Q: An isoleucine set among methionines marks this site on the DUF305 domain-containing protein from Azospirillaceae, and a 73-residue minibinder is designed against it.

The target sequence is: MVTAVHQGTQAHQGMMQRGLMSNSPGSQAMMGAMQKMQQSMIAQPMTGDIDHDFASMMRKHHRGAVDMARAELQNGRDPEFQKMARKIITDQEKEIRQLDRWLARHPGKPPQS

The starting binder is: MKELLKKFRKAEEKVKSATTIEEFKAAAEEFLELAEEFLASGETESEEAKEIFFLQNRVFDLIMFKKFILYHS

Modelled complex:
Amino acid sequence: MVTAVHQGTQAHQGMMQRGLMSNSPGSQAMMGAMQKMQQSMIAQPMTGDIDHDFASMMRKHHRGAVDMARAELQNGRDPEFQKMARKIITDQEKEIRQLDRWLARHPGKPPQS
Amino acid sequence: MKELLKKFRKAEEKVKSATTIEEFKAAAEEFLELAEEFLASGETESEEAKEIFFLQNRVFDLIMFKKFILYHS
Repeated sequence: MVTAVHQGTQAHQGMMQRGLMSNSPGSQAMMGAMQKMQQSMIAQPMTGDIDHDFASMMRKHHRGAVDMARAELQNGRDPEFQKMARKIITDQEKEIRQLDRWLARHPGKPPQS
Repeated sequence: MKELLKKFRKAEEKVKSATTIEEFKAAAEEFLELAEEFLASGETESEEAKEIFFLQNRVFDLIMFKKFILYHS
């Protein structure tokens, strides 16, 4: 099952931890979450309104930070970092709601090409 | 890893040198492809991988900075 999903990496388990996947599944999950956040922020269309663009981008940043904190909760083992991750989720989700409310009140102009 | 690191260094220079939105978008797309290649490698512990991780974050910051500059000038 798991190995089937990771088929191109079946050698994955037979690769002797050549570092590609033996570098901690938590590290890979964390890097994946970070890169997903980076991709979404780079792809975010810009309107030319700096306040609206800031709010939209910060919302995506906070979503990514929450995803990374969830990766820590799911894969990490350090109690202090897990406590920190739960606080990050709480605080950043609150800020996401604030940004969403601002964006709803300020729909902005169509994105620039 | 050494070749991927070289590609990341070149990507940084392309972002720095971009002066049009078209040039910037091309540089940012190239960066995203390299970031996917790095993630797919699964490498996190070699010295080159650590340097790529640092460089990836620096180029991302530069991309976001230039994105704001180019779209708000």

How do the two meet?

A: All structures and outcomes here are computed predictions, with no laboratory measurement behind them. The isoleucine, target I42, lies against F31 and L32 of the binder's second helix and F60, I63 and M64 of its third. Nearby target methionines offer more nonpolar surface, while glutamines offer hydrogen bonds. Each trial alters the best design so far, the incumbent.

Q: What comes of Q56L+F68N, both in the third helix?

A: It is expected to be a much weaker binder. Q56 hydrogen bonds to target Q35 and Q38, and F68 rests against target M46, D53, F54 and M57. Leucine cannot make those bonds and asparagine offers little nonpolar surface, so either may be responsible. The variant has no reliable placement.

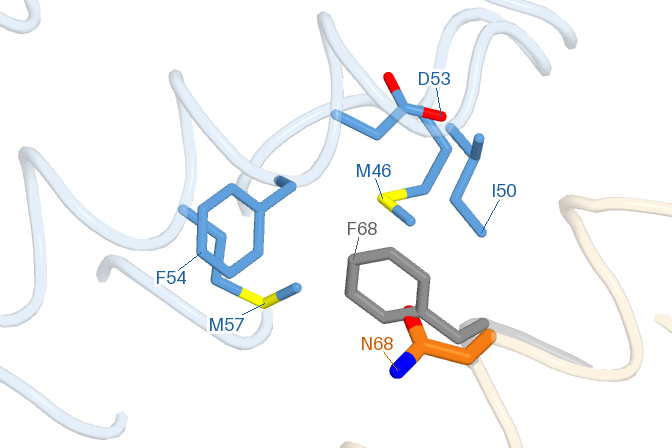
F68N is overlaid on the earlier pose near target M46, F54 and M57, with the old side chain gray, the new one orange and target residues blue. Dashes in these pictures mark polar contacts in a single prediction; only those that persist from model to model count as bonds in the text.

Q: And G42Y+F60Y+Y71E?

A: By the score it is far inferior, and its position is uncertain. Binder G42 only grazes the target, but F60 covers target Q38, M41 and I42, and Y71 meets target M46 and Q112. Burying a hydroxyl or trading a ring for a charge could be costly, as could losing a flexible loop glycine.

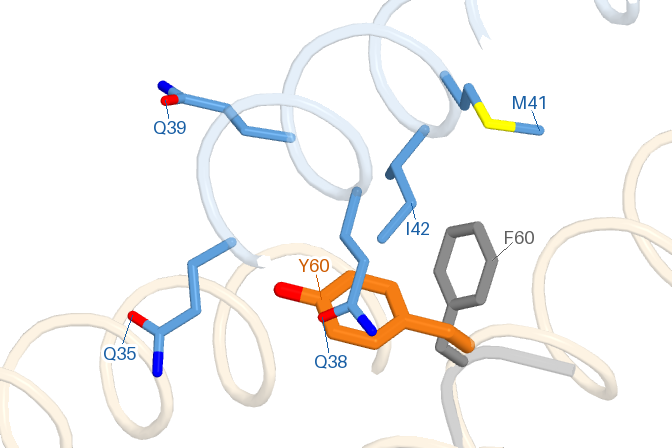
F60Y is overlaid on the earlier pose beside target Q38, M41 and I42.

Q: What does F68M do alone?

A: The score is essentially level, so the incumbent stays. Methionine only brushes target M46 and I50, which suggests that the ring's fuller packing is not indispensable.

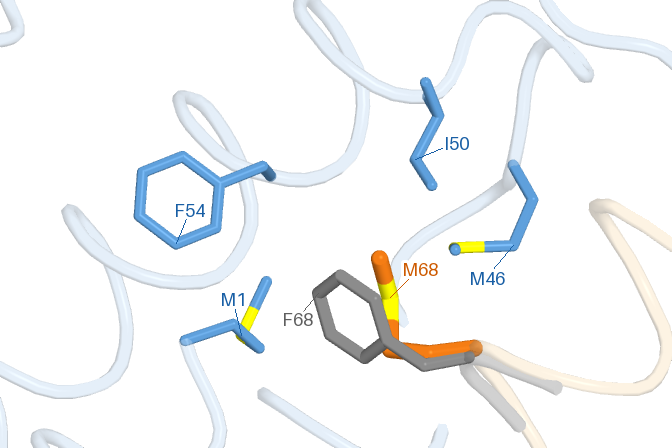
F68M appears in the new pose with target M1, M46, I50 and F54.

Q: How does S41Y+K67T+H72W fare?

A: A much weaker binder is expected, with no dependable pose. S41 has no lasting contact, but K67 hydrogen bonds to the target backbone at M41, I42 and Q44, and H72 bonds to target D53. Threonine is probably too short to replace lysine, and tryptophan may crowd the target loop, though the trial cannot separate these effects.

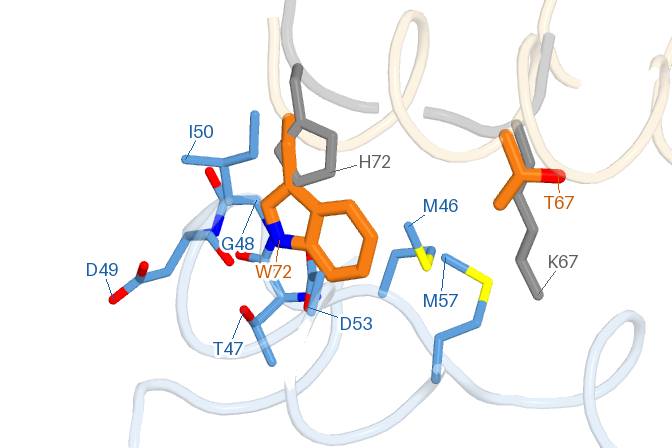
H72W+K67T is overlaid on the earlier pose near target M46, G48, I50 and D53.

Q: What about L39K+N57M?

A: It is far inferior by the score and cannot be placed with confidence. L39 lies along target M31, G32 and Q35, while N57 hydrogen bonds to target Q38. Putting a charge on that patch and removing the bonding amide are both plausible costs.

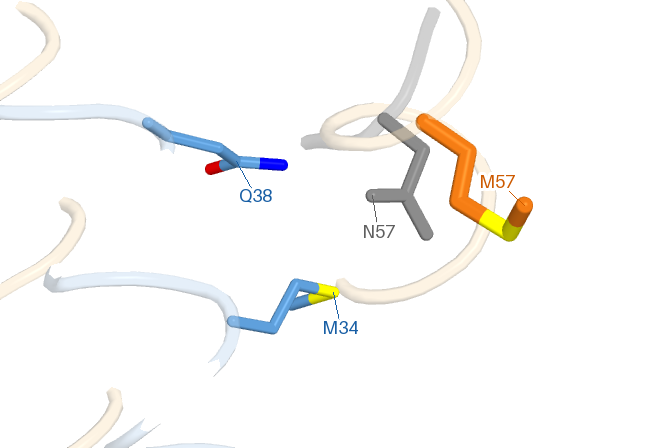
N57M is overlaid on the earlier pose beside target M34 and Q38.

Q: Suppose the substitutions are G42T+E45L+F68N?

A: That is expected to be a much weaker binder, again without a settled pose. G42 and E45 sit in a binder loop near target N23. Both trials containing F68N fare badly, casting suspicion on a small polar residue there, but neither isolates it.

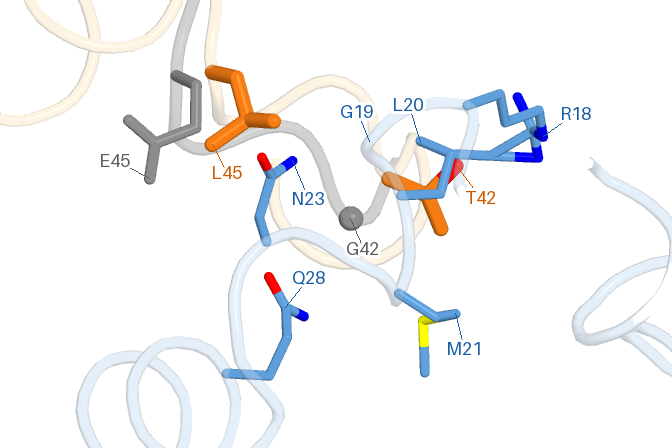
E45L+G42T is overlaid on the earlier pose near target L20, N23 and Q28.

Q: Where does K25Y+L32V+E45L land?

A: It is inferior by the score. L45 keeps the contact with target N23, and Y25, like the lysine, only skims the target. V32 retains target Q39 but loses I42, so its shorter reach is a possible cause.

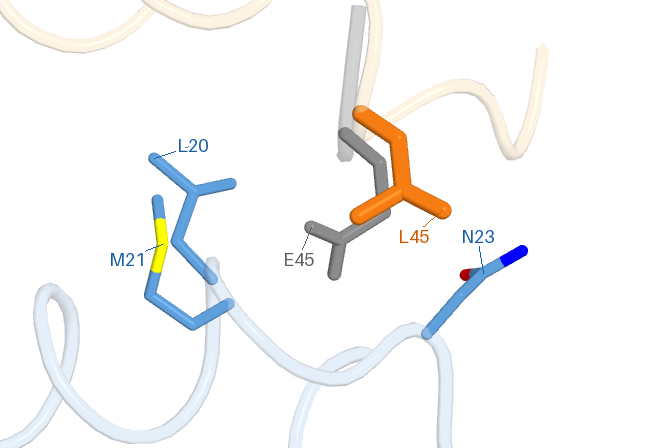
E45L appears in the new pose with target L20, M21 and N23.

Q: And F68L by itself?

A: It is expected to be a weaker binder. The ring's packing around target M46 and F54 gives way to an uncertain pose. Since methionine is tolerated, being nonpolar seems insufficient here; branched leucine may adapt less well than a flexible, unbranched chain.

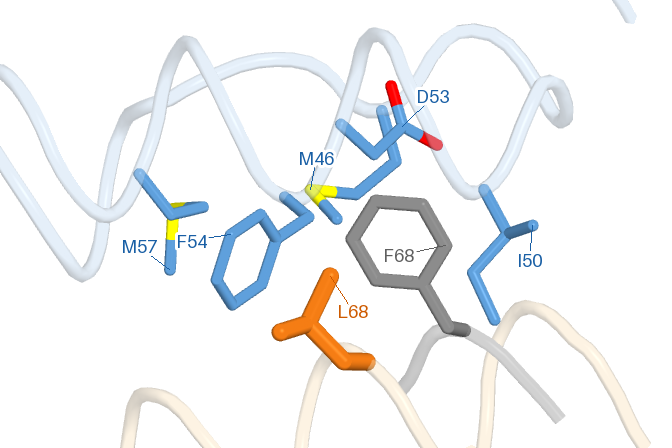
F68L is shown with target M46, D53, F54 and M57.

Q: What happens with L32V+K67R+Y71K?

A: The result is far inferior by the score, and no trustworthy pose emerges. The substitutions affect packing at target I42, the lysine's bonds to the target backbone and the ring against target M46. Arginine keeps the charge with a different bonding geometry, but its share of the loss is unknown.

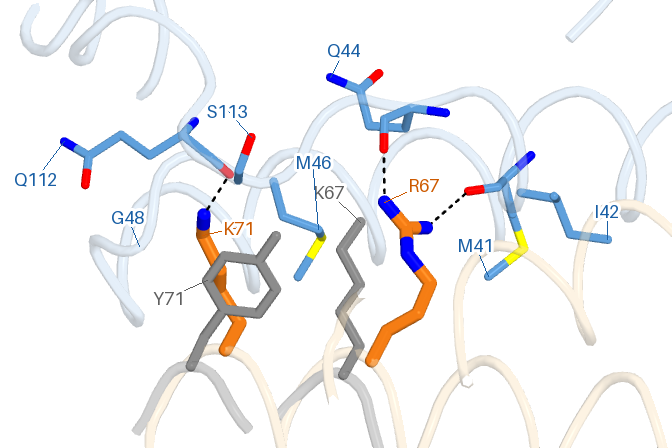
K67R+Y71K is shown with target M41, I42, Q44, M46 and Q112.

Q: How about I63V+F65A, in the third helix?

A: This is expected to be a stronger binder and becomes the incumbent. V63 still meets target I42. F65 has no steady partner, whereas A65 lightly touches target V2, and binder N57 gains target M34. Trimming bulk may help the helix settle, though neither substitution can take the credit alone.

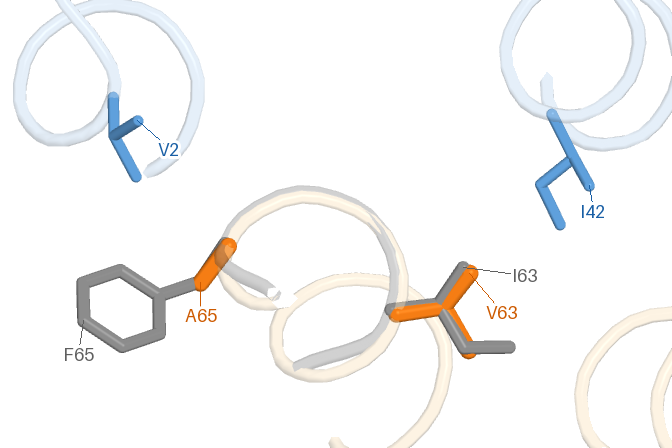
I63V+F65A appears in the new pose with target V2 and I42.

Q: From there, what does L39Q+K50W+R58K give?

A: A design that is far inferior by the score. Q39 on the binder hydrogen bonds to Q39 on the target, but gives up the leucine's contacts with target M31 and G32. Binder F38 also loses target M31, and L32 loses target I42. W50 gains target M16 and M21, while position 58 stays out of contact. The new contacts apparently cannot offset a loosened second helix.

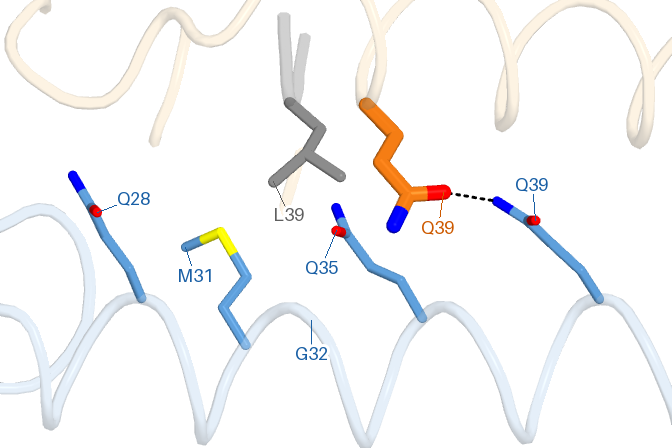
L39Q is shown with target M31, G32, Q35 and Q39.

Q: And K50Y alone?

A: Expect a weaker binder. This third-helix position has no steady contact as lysine and reaches target M16 as tyrosine. However, binder N57 loses target Q13 and M34, and D61 loses target H6, so the local gain may disturb the fit further along the helix.

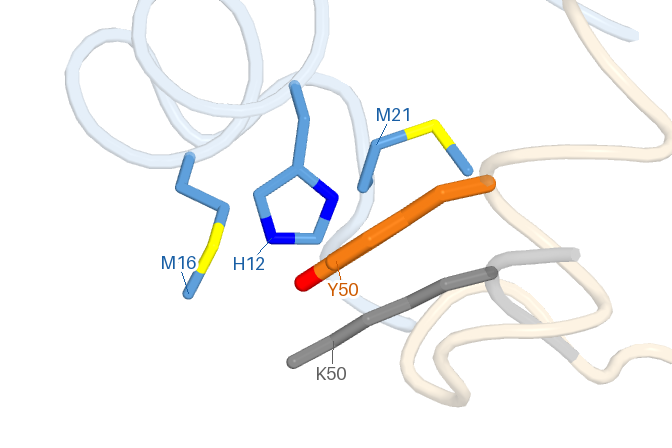
K50Y is shown with target H12, M16 and M21.

Q: What of E43D+M64I+F68M?

A: It is superior by the score, and all three carry forward. D43 grazes target N23 and Q28 from the loop. I64 keeps target M41 while giving up I42 and M57, M68 turns to target M1, and binder K67 picks up target M57. These contacts do not clearly explain the gain, and F68M alone is neutral in the starting design.

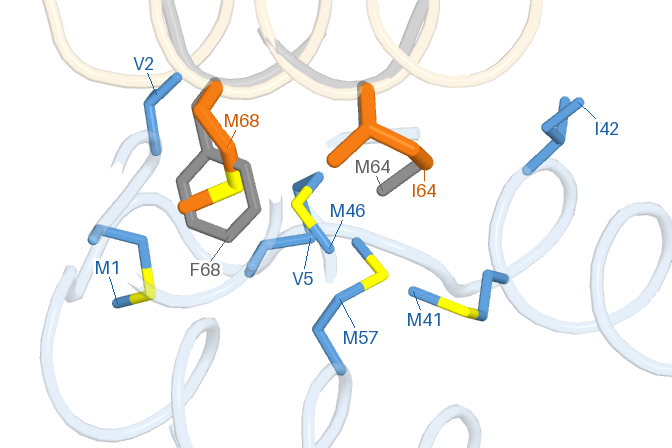
F68M+M64I is shown with target M1, M41, I42 and M57.

Q: How does F24W, in the second helix, compare?

A: It is expected to be a stronger binder and takes over as incumbent. F24 makes no steady contact, but W24 reaches target I42. The larger ring probably extends the nonpolar cover around that side chain.

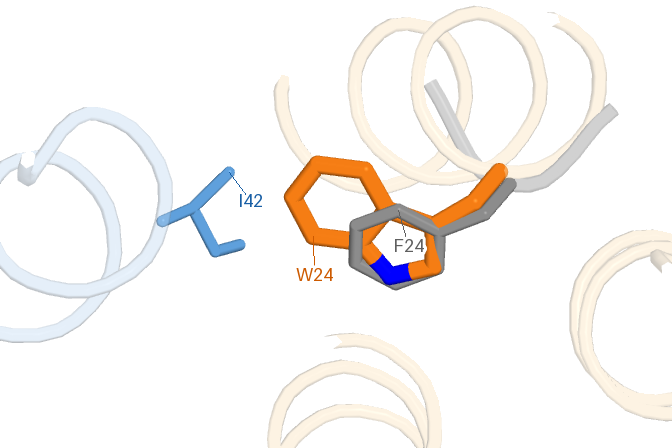
F24W is shown with target I42.

Q: What follows from F38P+K67Y?

A: A much weaker binder is expected, with its placement unresolved. F38 rests on target M31, and proline there would probably distort the second helix. Tyrosine is also unlikely to reproduce the bonds from K67 to the target backbone. Either could suffice.

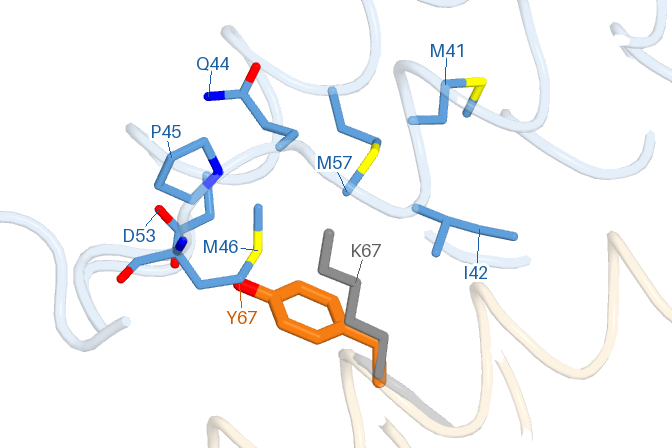
K67Y is overlaid on the earlier pose near target M41, I42, Q44 and M46.

Q: And K50D+H72M?

A: By the score it is inferior. M72 keeps the packing against target G48, I50 and D53 but lacks histidine's hydrogen bond to D53. D50 loses a slight touch on target M21, and binder T44 and F53 both lose target L20. The cost could lie at either end of the interface.

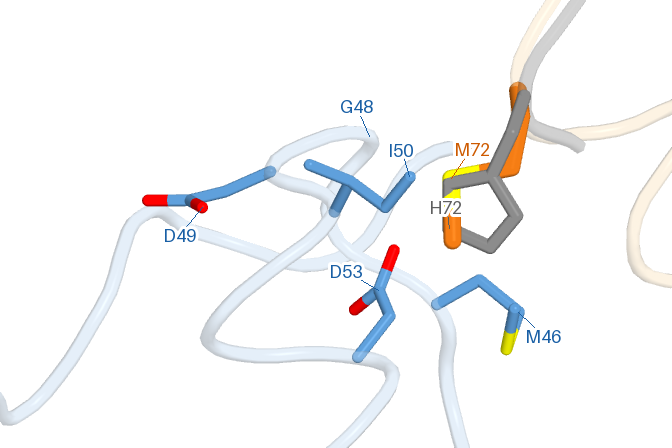
H72M is shown with target G48, I50 and D53.

Q: What is the verdict on E36A+F53M?

A: It roughly ties with the incumbent and is not kept. Binder position 36 just skims target Q35 either way. F53 spans target Q13, M16, Q17, L20, M31 and M34, whereas M53 keeps only L20, and binder N57 loses its bond to target Q38. The contacts do not explain why this costs so little.

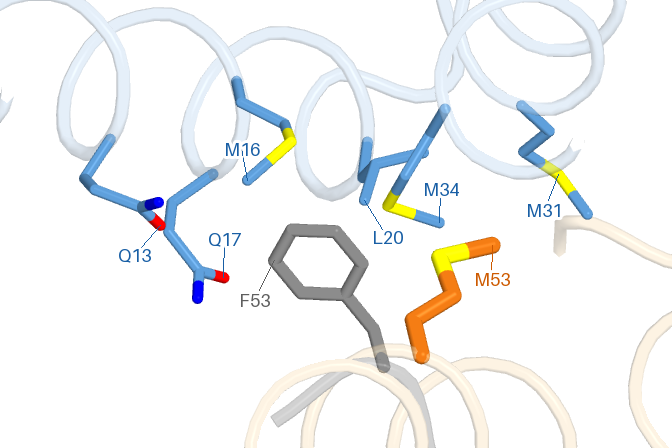
F53M is shown with target M16, L20, M31 and M34.

Q: How does K25Y+F38L turn out?

A: It is expected to be a weaker binder. Y25 has no lasting contact and L38 still meets target M31, yet the hydrogen bonds from binder N57 to target Q38 and binder D61 to target H6 disappear. Changes in the second helix may shift how the third sits.

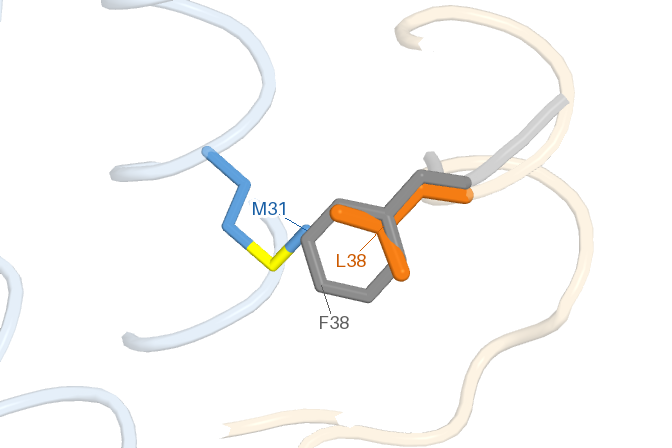
F38L is shown with target M31.

Q: What about F31R+T44E?

A: It comes out far inferior by the score. R31 trades packing on target I42 for a hydrogen bond to target Q38, which binder N57 and F60 no longer hold as before. In the loop, E44 leaves target L20 and S27 to bond with Q28 and touch M31. The new hydrogen bonds seem poor compensation for the displaced contacts.

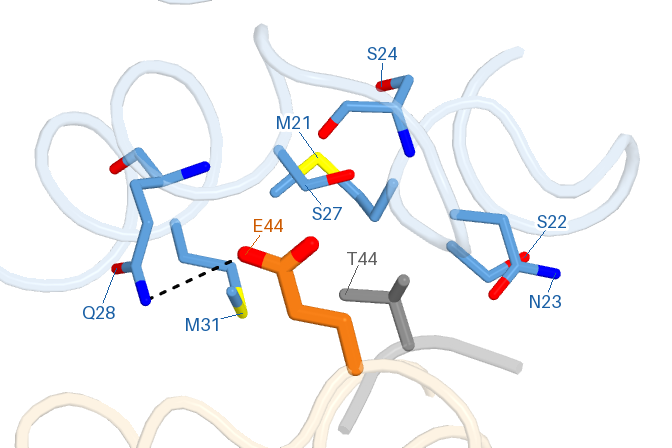
T44E is shown with target S27, Q28 and M31.

Q: Which design is best overall?

A: The one carrying F24W+E43D+I63V+M64I+F65A+F68M. It is expected to be a much stronger binder than the start, and its interface is predicted with confidence.

Its sequence is: MKELLKKFRKAEEKVKSATTIEEWKAAAEEFLELAEEFLASGDTESEEAKEIFFLQNRVFDLVIAKKMILYHS

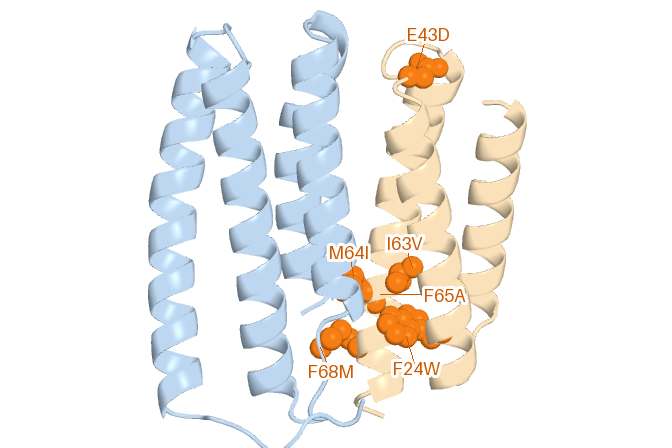
The whole final complex shows the target in pale blue, the binder in pale orange and the side chains that differ from the start as orange spheres.

Q: So what does this target want from a binder?

A: The predictions favor nonpolar cover around target I42, supplied in the final design by binder W24, F31, L32, F60, V63 and I64. Tryptophan at 24 is the only gain traced to a single substitution. Nearby, they favor keeping hydrophobic F38 and L39 against target M31.

The favored polar residues have specific partners: binder K67 with the target backbone at M41, I42 and Q44, H72 with target D53, Q56 and N57 with target Q38, and D61 with target H6 and T9. The best design also keeps aromatic Y71 against target M46 and has a small residue at 65. Binder position 68 accepts phenylalanine or methionine, and 53 appears to as well.

The predictions disfavor leucine at binder 68 and tyrosine at 50. Less certainly, because those substitutions come in groups, they disfavor replacing K67, shortening L32, putting proline in the second helix, and placing polar or charged groups at 31, 39, 60 or 68. An added contact seems worthwhile mainly when the existing interface stays in place.